# Side-chain replacements in an antibody Fv against a PASTA domain-containing protein

The target was a PASTA domain-containing protein from a Bacillota bacterium, possibly represented here by a single domain. Its site comprised a loop of largely hydrophobic residues, an adjoining helix and neighboring strands, with both acidic and basic side chains around it.

Target sequence: MPAVAQIPDVLCFFAAEAEHLLRESGYQTSILYSLPPAGELKAGSALRVIRQRYRPEANVVEITVAPESWD

Starting Fv: VH: EVQLQQSGPGLVKPSQTLSLTCAISGDSSITSNAYWNWIRQSPSRGLEWLGRTFYARRWINDYAVSVKSRITINPDTSKNQFSLQLNSVTPEDTAVYYCARRSPWLSRYSSSNDLDVWGQGTMVTVSS VL: QAVVTQPASVSGSPGQSITISCTGTSSNIGRYNYVSWYQQHPGKAPKLIIYEVSERPSGISYRFSGSKSGNTASLTISGLQAEDEANYYCSSSAFYWSFGGGTKVTVL

The two are predicted to dock like this:
Amino acid sequence: MPAVAQIPDVLCFFAAEAEHLLRESGYQTSILYSLPPAGELKAGSALRVIRQRYRPEANVVEITVAPESWD
Amino acid sequence: EVQLQQSGPGLVKPSQTLSLTCAISGDSSITSNAYWNWIRQSPSRGLEWLGRTFYARRWINDYAVSVKSRITINPDTSKNQFSLQLNSVTPEDTAVYYCARRSPWLSRYSSSNDLDVWGQGTMVTVSS
Amino acid sequence: QAVVTQPASVSGSPGQSITISCTGTSSNIGRYNYVSWYQQHPGKAPKLIIYEVSERPSGISYRFSGSKSGNTASLTISGLQAEDEANYYCSSSAFYWSFGGGTKVTVL
């Protein structure tokens, strides 16, 4: 029987869905943005999780998000 | 434990649609926090990831660029299955097709965290 | 979609150690720690033997170890045994998953 808390794997999730799942699972969330230089991001570009790191001192899952394409 | 059982025809004519189904059994649901993938393998190209579906308040699909215009992966929650449809096939689509689950949890807190459960494979030949 | 590269074959004698490389780029192996290795015997589905660069699933021998330096991941098989003769594939997961071309391991 597993007794160890598990952190959901949200890699590749859309950012909003990732935040939702992590908060439902009892974690706080912190978002870092990996964006192209100003003026190069297409309006409405979807942001996907590209990295996930747990910070146990604050029970926070830090997610780094980026657009699917840079173009 | 989770098991994946594949079904579908092994021979498809060129220009037709290849259709396969992967049934999920054991203590897992297709709506669990997991990724449901299709992979194929041919002698010339080795293993090739085709796409995935997963549930995150809604169904999300990601497809490999090489097949994105021809592929559909459909979940069927009532049958606890997911399917692959690949349109307009050519002999270059001849391969062994696998479904596979990516682990639902980060490795630090589980014994597996990648394509940890695979179906048995289905040889699909595209020939006239 | 990024390509990761493996040698076509590696051989060794029983009891030796061998290493298989998997070279990608700064946008896949260099960026993420989601590198996995799969063992495949003829006629069988691939079997996950290493995930997250260096972690072993339950039931996988300690003889298998993984590491990463820069854009190159490595699988090491120590104490080579006859049953280790198989094809080995690395994978890198990003938005779009990539597999190496595979390495045939021959036990001499």
């Amino acid at each position: 029987m597993p007794a160890v808390a598990q952190i959901p794997d949200v890699l590749c999730f859309f950012a909003a869905e990732a935040e939702h799942l992590l908060r439902e699972s009892g974690y706080q969330t912190s978002i870092l943005y990996s964006l192209p230089p100003a003026g190069e991001l297409k309006a409405g570009s979807a942001l996907r999780v590209i990295r996930q790191r747990y910070r146990p001192e604050a029970n926070v899952v830090e997610i780094t998000v980026a657009p699917e394409s840079w173009d | 434990e989770v098991q994946l059982q594949q079904s579908g025809p092994g021979l498809v004519k060129p220009s037709q649609t290849l259709s396969l189904t992967c049934a999920i059994s054991g203590d897992s649901s297709i709506t669990s926090n997991a990724y449901w993938n299709w992979i194929r393998q041919s002698p010339s190209r080795g293993l090739e990831w085709l796409g995935r579906t997963f549930y995150a308040r809604r169904w999300i699909n990601d497809y490999a660029v090489s097949v994105k215009s021809r592929i559909t992966i459909n979940p069927d929650t009532s049958k606890n299955q997911f399917s692959l449809q690949l349109n307009s096939v050519t002999p270059e689509d001849t391969a062994v097709y696998y479904c596979a689950r990516r682990s639902p949890w980060l490795s630090r807190y589980s014994s597996s965290n990648d394509l940890d459960v695979w179906g048995q494979g289905t040889m699909v030949t595209v020939s006239s | 979609q990024a390509v990761v590269t493996q040698p076509a074959s590696v051989s060794g004698s029983p009891g030796q150690s061998i290493t298989i490389s998997c070279t990608g780029t700064s946008s896949n192996i260099g960026r993420y720690n989601y590198v996995s290795w799969y063992q495949q015997h003829p006629g069988k589905a691939p079997k996950l033997i290493i995930y997250e660069v260096s972690e072993r699933p339950s039931g996988i021998s300690y003889r298998f170890s993984g590491s990463k330096s820069g854009n190159t991941a490595s699988l090491t098989i120590s104490g080579l045994q006859a049953e280790d003769e198989a094809n080995y594939y690395c994978s890198s997961s990003a938005f779009y998953w990539s597999f190496g071309g595979g390495t045939k391991v021959t036990v001499l």

All structures and binding effects were computed, and none was tested experimentally. Each design was compared with the baseline, the best design up to that point. Binder residues are labeled heavy or light and numbered sequentially along each chain, rather than by an antibody scheme; unlabeled residues belong to the target.

## 1. Heavy Tyr35Asp

According to the prediction, the heavy Tyr35Asp variant bound worse than the baseline, and it was not kept. The CDR-H1 tyrosine had hydrogen-bonded to the backbone of Asp9 and Leu11 and rested against Phe13. The variant could not be placed reliably, but aspartate probably lacked the reach for those bonds and brought unwelcome charge near Asp9.

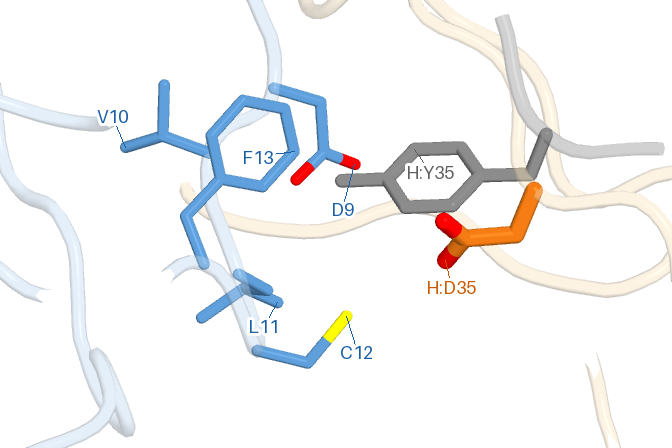
Heavy Tyr35Asp beside Asp9, Leu11 and Phe13, with the old side chain gray, the new one orange and target residues blue. In every panel, a dashed line is a polar contact in that particular model; the description keeps to bonds found in a majority of the models.

## 2. Heavy Arg102Tyr

Following heavy Arg102Tyr, the modeled complex showed impaired binding, and the baseline stood. This CDR-H3 arginine had formed a salt bridge with Asp9 and contacted Leu11. No dependable pose emerged, although a neutral tyrosine could not have preserved the charge pairing.

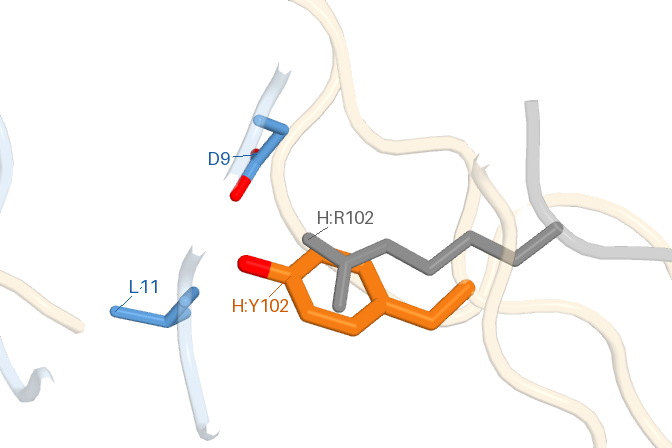
Heavy Arg102Tyr near Asp9 and Leu11.

## 3. Heavy Arg52Tyr/Arg57His and light Tyr32Glu

The heavy Arg52Tyr/Arg57His and light Tyr32Glu variant was assessed against the baseline. Its predicted binding was much worse, and it was dropped. Heavy Arg52 had lain against Cys12, heavy Arg57 had paired with Glu17 and hydrogen-bonded to His20, and light Tyr32 had covered Ile50. Losing a salt bridge and setting a carboxylate beside a hydrophobic residue were plausible costs, but the pose was uncertain and the effects inseparable.

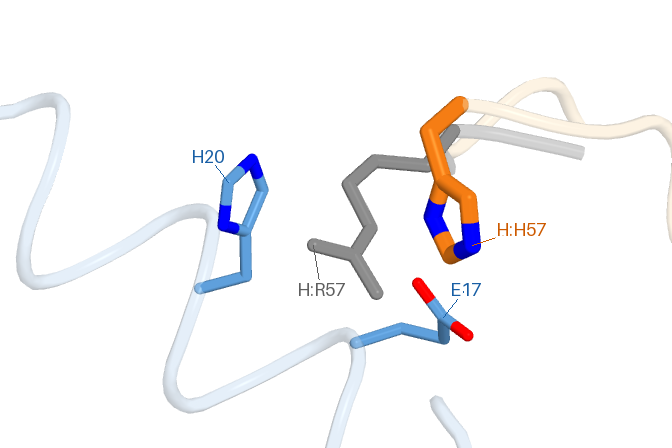
Heavy Arg57His near Glu17 and His20, with the variant laid onto the earlier pose.

## 4. Heavy Ser107Asn/Tyr109Gly/Asp114Ala

The heavy Ser107Asn/Tyr109Gly/Asp114Ala variant was predicted to bind better and became the baseline. Heavy positions 107 and 114 made no persistent target contact before or after. Heavy Tyr109 had grazed Tyr54, whereas glycine brushed Ile7, Gln52 and Tyr54, and heavy Asn113 gained contact with Leu11. These modest changes explained little directly; CDR-H3 may have settled more easily with less bulk and charge.

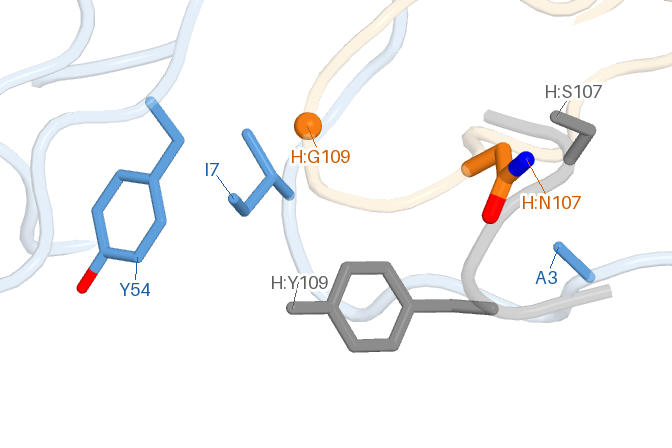
Heavy Tyr109Gly/Ser107Asn near Ala3, Ile7 and Tyr54, with the old binder laid onto the new pose.

## 5. Heavy Asn33Gly/Phe54Tyr/Leu106Asn

After heavy Asn33Gly/Phe54Tyr/Leu106Asn, computed binding was severely impaired, and the replacements were discarded. Heavy Asn33 had hydrogen-bonded to the Asp9 backbone, heavy Phe54 had met Cys12 and Phe13, and heavy Leu106 had lain along Ile7 and Asp9. The variant's position was unresolved. Removing a hydrogen-bonding side chain while making hydrophobic contacts more polar may have weakened its hold on the target loop.

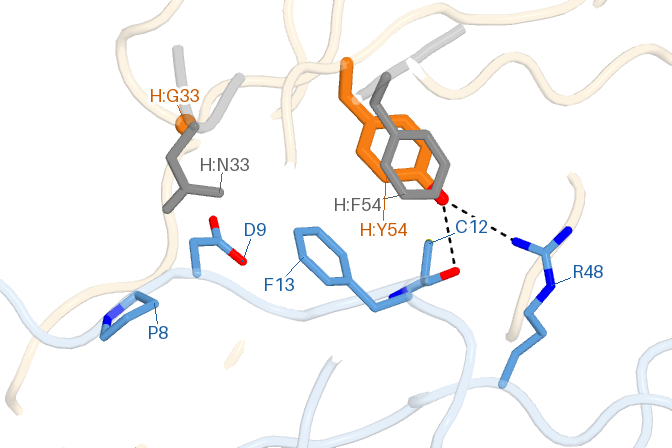
Heavy Phe54Tyr/Asn33Gly near Asp9, Cys12 and Phe13.

## 6. Heavy Arg108Pro and light Ser27Thr

When the heavy Arg108Pro and light Ser27Thr variant was compared with the baseline, its predicted binding was about equivalent, so it was not adopted. Proline grazed Val4 where arginine had made no lasting contact, and threonine lost the serine's faint contact with Asp71. Both positions appeared peripheral. A new hydrogen bond from light Tyr96 to the Glu68 backbone brought no evident net gain.

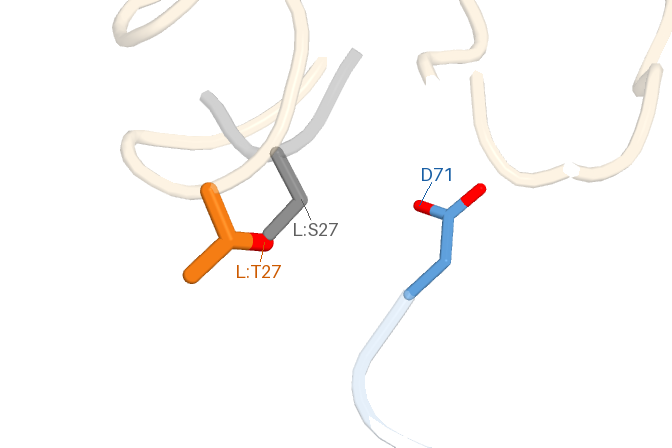
Light Ser27Thr near Asp71.

## 7. Heavy Leu106Ile

According to the prediction, the heavy Leu106Ile variant bound much like the baseline, which was retained. Isoleucine stayed against Asp9 but lost Ile7, and light Arg31 lost a hydrogen bond to Ser34. Heavy Arg52 also no longer lay close to the like-charged Arg48. These changes may have offset one another, and the position seemed to tolerate either aliphatic isomer.

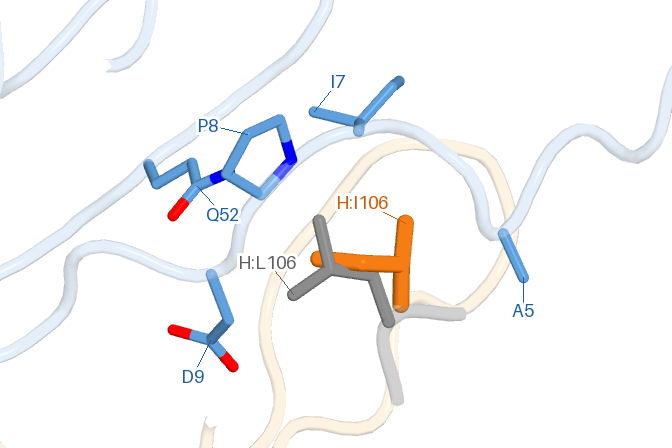
Heavy Leu106Ile beside Ile7 and Asp9.

## 8. Light Phe95Leu

Following light Phe95Leu, the modeled complex showed improved binding, and this design became the baseline. The CDR-L3 leucine kept the phenylalanine's contacts with Cys12 and Arg48 and added Ile50, Glu68 and Trp70. Heavy Gly109 and heavy Ser111 formed backbone-to-backbone hydrogen bonds with Tyr54 and Gln52, respectively. Light Ala94 reached Ile50, although light Tyr34 lost Leu11. The smaller, more flexible side chain probably allowed a closer fit against the target strand.

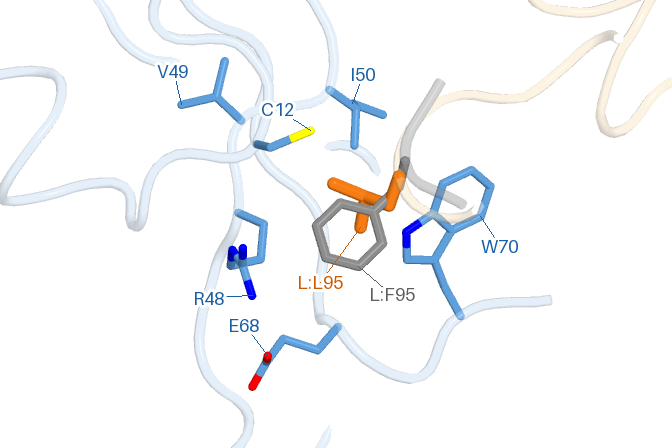
Light Phe95Leu among Cys12, Arg48, Ile50, Glu68 and Trp70.

## 9. Heavy Ser110Gln

The heavy Ser110Gln variant was weighed against the baseline. Its predicted binding was essentially equivalent, and serine stayed. Glutamine lay against Arg53, where serine had only skimmed Gln52 and Arg53, while light Arg31 lost contact with Trp70. The longer polar side chain was accommodated without apparent advantage.

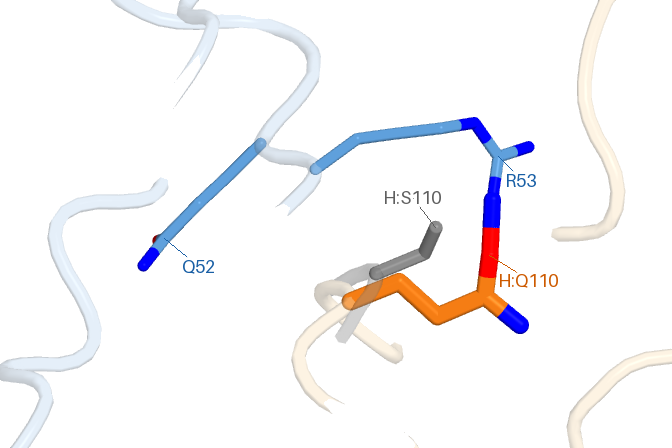
Heavy Ser110Gln beside Gln52 and Arg53.

## 10. Heavy Arg102Met and light Leu95Phe

The heavy Arg102Met and light Leu95Phe variant was predicted to bind far worse than the baseline and was set aside. Methionine lost the Asp9 salt bridge and scarcely reached Leu11, while phenylalanine retained only Cys12 and Arg48. The pose shifted, and the backbone bonds to Gln52 and Tyr54 disappeared. Both replacements probably contributed, given the separate results of designs 2 and 8.

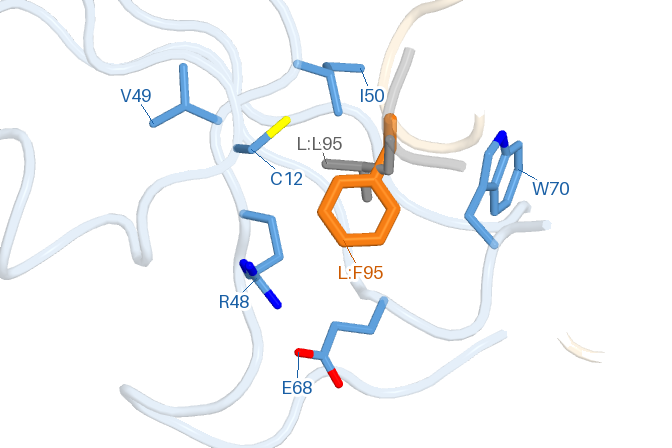
Light Leu95Phe near Cys12, Arg48, Ile50, Glu68 and Trp70.

## 11. Heavy Tyr35Val/Arg102His/Pro104His

With heavy Tyr35Val/Arg102His/Pro104His, the complex showed poorer computed binding, and the baseline was unchanged. Valine only grazed Cys12, giving up the tyrosine's backbone hydrogen bonds and its contacts with Leu11 and Phe13. Heavy His102 kept Leu11 but not the Asp9 salt bridge. Heavy His104 met Asp9 more fully than proline had, and light Tyr32 gained a hydrogen bond to Ser34, but these additions apparently did not compensate.

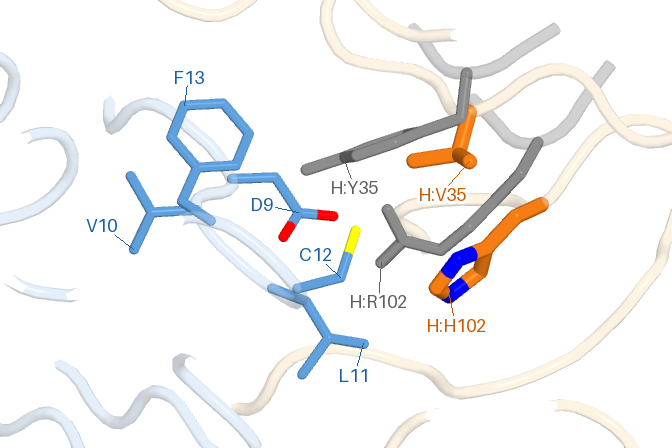
Heavy Tyr35Val/Arg102His along the target segment from Asp9 to Phe13.

## 12. Heavy Ala56Tyr and light Ala94Ser

The heavy Ala56Tyr and light Ala94Ser variant was assessed next. Its predicted binding was better, and it became the baseline. In CDR-H2, tyrosine extended the alanine's Phe13 contact to Glu17 and Leu21 on the helix. Light Ser94 kept Ile50 but lost Trp70. Heavy Ser110 gained a hydrogen bond to the Gln52 backbone and heavy Tyr35 moved from Leu11 toward Cys12, while heavy Asn33 and heavy Tyr35 lost their bonds to the Asp9 backbone. Broader helix coverage was a plausible benefit, though neither replacement was tested alone.

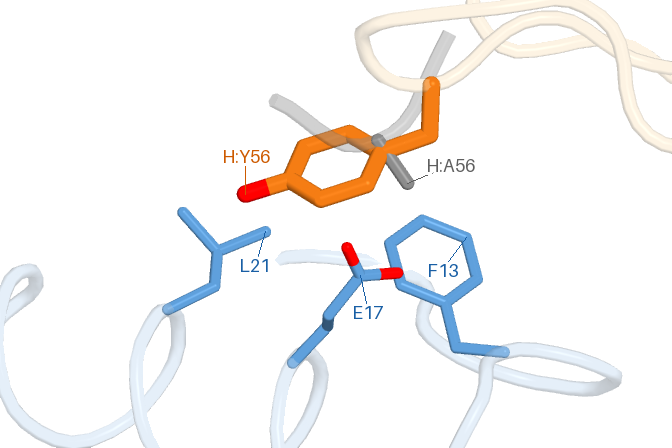
Heavy Ala56Tyr beside Phe13, Glu17 and Leu21.

## 13. Heavy Leu106Asp and light Leu95Phe

According to the prediction, the heavy Leu106Asp and light Leu95Phe variant bound much worse than the baseline, and it was not pursued. Aspartate lost the leucine's contacts with Ile7 and Asp9, possibly through repulsion from the latter. Heavy Ser110 lost its Gln52 bond and heavy Ser111 lost Leu11. Phenylalanine touched the same residues as light Leu95 (Cys12, Arg48 and Glu68), but design 8 suggested that it could still have carried a cost.

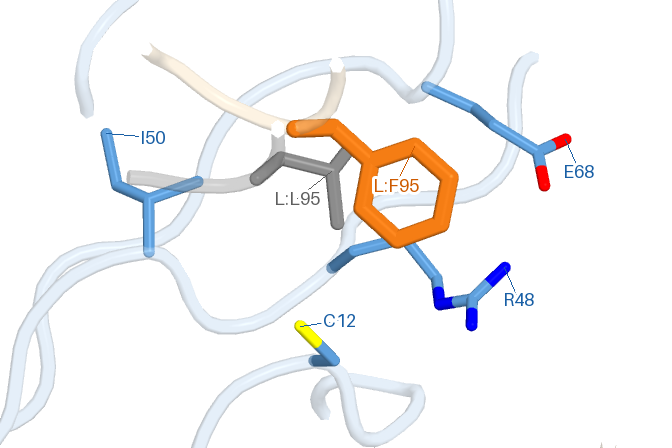
Light Leu95Phe near Cys12, Arg48, Ile50 and Glu68.

## 14. Heavy Trp105Tyr/Ser111Tyr and light Tyr34Leu

Following heavy Trp105Tyr/Ser111Tyr and light Tyr34Leu, modeled binding was greatly impaired, and the baseline stood. Heavy position 105 had no stable contact in either form. Heavy Tyr111 exchanged the serine's Asp9 hydrogen bond and Leu11 contact for bonds to Ile7, Gln52 and Arg53. Light Leu34 merely brushed Ile50, whereas tyrosine had met Leu11 and Arg51 and bonded to the Gln52 backbone. The salt bridge from heavy Arg58 to Glu17 and the contact of heavy Ile60 with Phe14 also vanished, suggesting that local gains came at the expense of the wider interface.

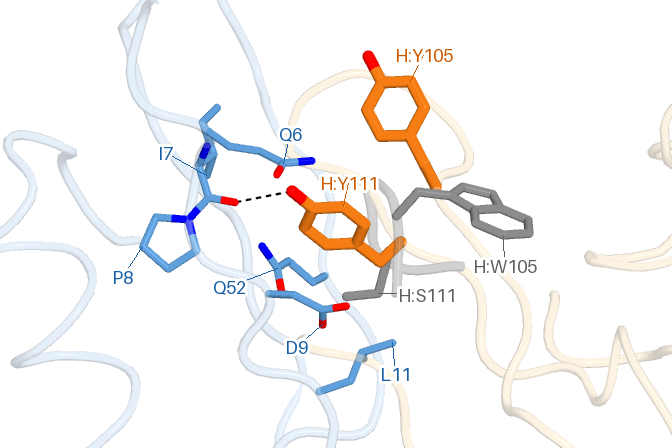
Heavy Ser111Tyr/Trp105Tyr near Ile7, Asp9, Leu11 and Gln52.

## 15. Heavy Arg52Trp

The heavy Arg52Trp variant was compared with the baseline. Its predicted binding was far worse, and arginine was kept. Although arginine lay near the like-charged Arg48, it also contacted Cys12. Tryptophan yielded no trustworthy pose; its broad, rigid ring may not have fitted a space suited to a slender, flexible side chain.

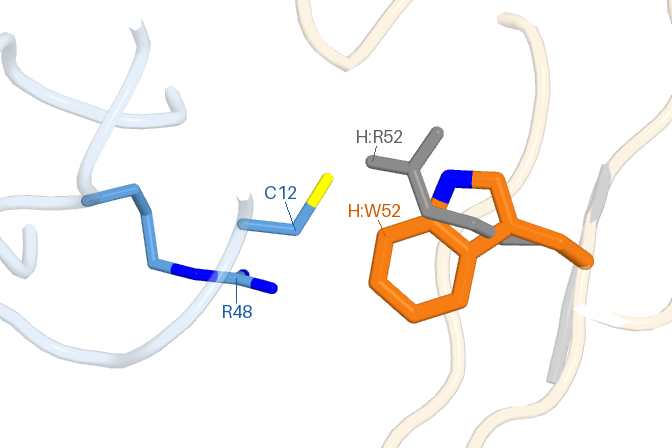
Heavy Arg52Trp near Cys12 and Arg48, with the variant laid onto the earlier pose.

## 16. Heavy Phe54Asn/Ser111Asn

The heavy Phe54Asn/Ser111Asn variant was predicted to bind much worse than the baseline and was discarded. Heavy Asn54 hardly reached Phe13, where phenylalanine had covered both Cys12 and Phe13. Heavy Asn111 preserved the serine's interactions with Asp9 and Leu11 and added a bond to Gln52, while heavy Ser110 lost its own bond there. Lost hydrophobic coverage was the likelier cause, and new hydrogen bonds to His20 and Tyr54 did not offset the losses.

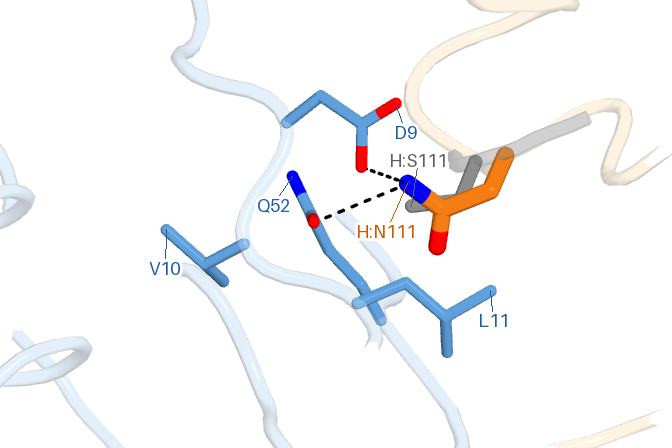
Heavy Ser111Asn near Asp9, Leu11 and Gln52.

## 17. Heavy Arg52Leu/Arg58Lys/Arg102Ile

After heavy Arg52Leu/Arg58Lys/Arg102Ile, computed binding fell sharply, and the baseline was retained. The arginines had supplied, respectively, the Cys12 contact and the salt bridges to Glu17 and Asp9. Lysine conserved the charge, but isoleucine could not pair with Asp9. With no credible pose, the individual contributions remained unknown.

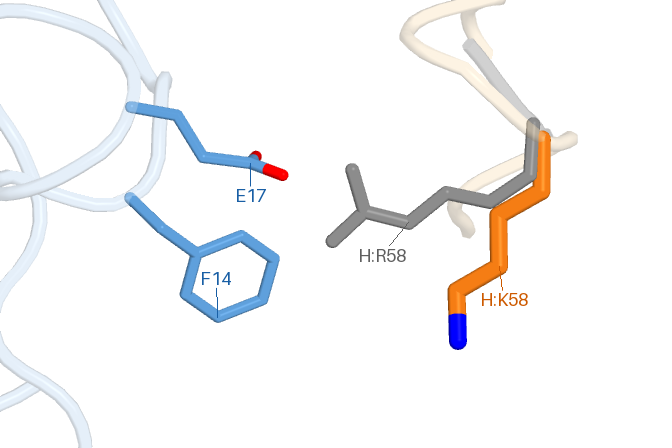
Heavy Arg58Lys near Phe14 and Glu17, with the variant laid onto the earlier pose.

## 18. Heavy Tyr56His/Ser110Val and light Tyr32Ile

The heavy Tyr56His/Ser110Val and light Tyr32Ile variant was assessed against the baseline. Its predicted binding was about the same, and it was not carried forward. Histidine kept Phe13 and Glu17 but lost Leu21, and valine lacked the serine's bond to the Gln52 backbone. Light Ile32 maintained contact with Ile50 and Arg51 and added a hydrogen bond from its backbone to Arg51. The changes were either individually mild or mutually compensating.

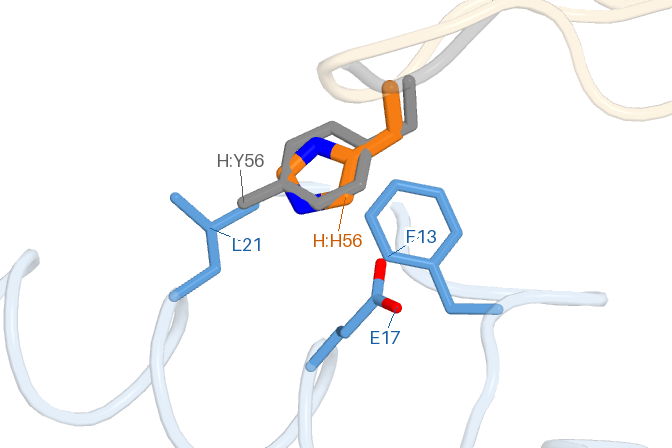
Heavy Tyr56His beside Phe13, Glu17 and Leu21.

## Best design and the target's preferences

Design 12 was the best overall, carrying heavy Ala56Tyr/Ser107Asn/Tyr109Gly/Asp114Ala and light Ala94Ser/Phe95Leu. It was predicted to bind far better than the starting Fv, with moderate confidence in the modeled interface.

Final Fv: VH: EVQLQQSGPGLVKPSQTLSLTCAISGDSSITSNAYWNWIRQSPSRGLEWLGRTFYYRRWINDYAVSVKSRITINPDTSKNQFSLQLNSVTPEDTAVYYCARRSPWLNRGSSSNALDVWGQGTMVTVSS VL: QAVVTQPASVSGSPGQSITISCTGTSSNIGRYNYVSWYQQHPGKAPKLIIYEVSERPSGISYRFSGSKSGNTASLTISGLQAEDEANYYCSSSSLYWSFGGGTKVTVL

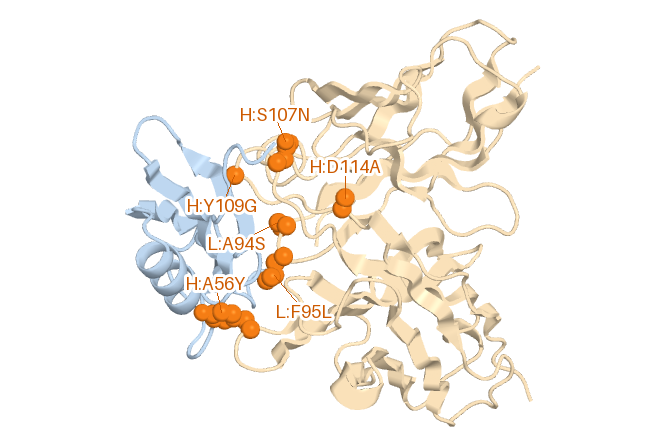
The whole final complex, with the target pale blue, the binder pale orange and side chains that differ from the start shown as orange spheres.

The predictions favored a binder that gripped the Asp9 to Phe14 loop with both polar and hydrophobic groups. Heavy Tyr35 bonded to its backbone, heavy Arg102 paired with Asp9, and heavy Arg52 lay against Cys12; every design replacing one of these fared worse. Less directly, the results supported phenylalanine at heavy 54 over Cys12 and Phe13, an aliphatic residue at heavy 106, and a ring at heavy 56 reaching toward the helix. Heavy Arg58 and heavy Asp62 supplied salt bridges to Glu17 and Arg48, though neither was tested alone.

On the strand side, the predictions preferred leucine to phenylalanine at light 95, the only gain isolated to one replacement. They were also consistent with keeping tyrosine at light 34 and small residues at heavy 109 and 111, while heavy 110 tolerated variation. They argued against acidic side chains near Asp9, bulky rings at heavy 52, and trading hydrophobic coverage or established salt bridges for additional hydrogen bonds.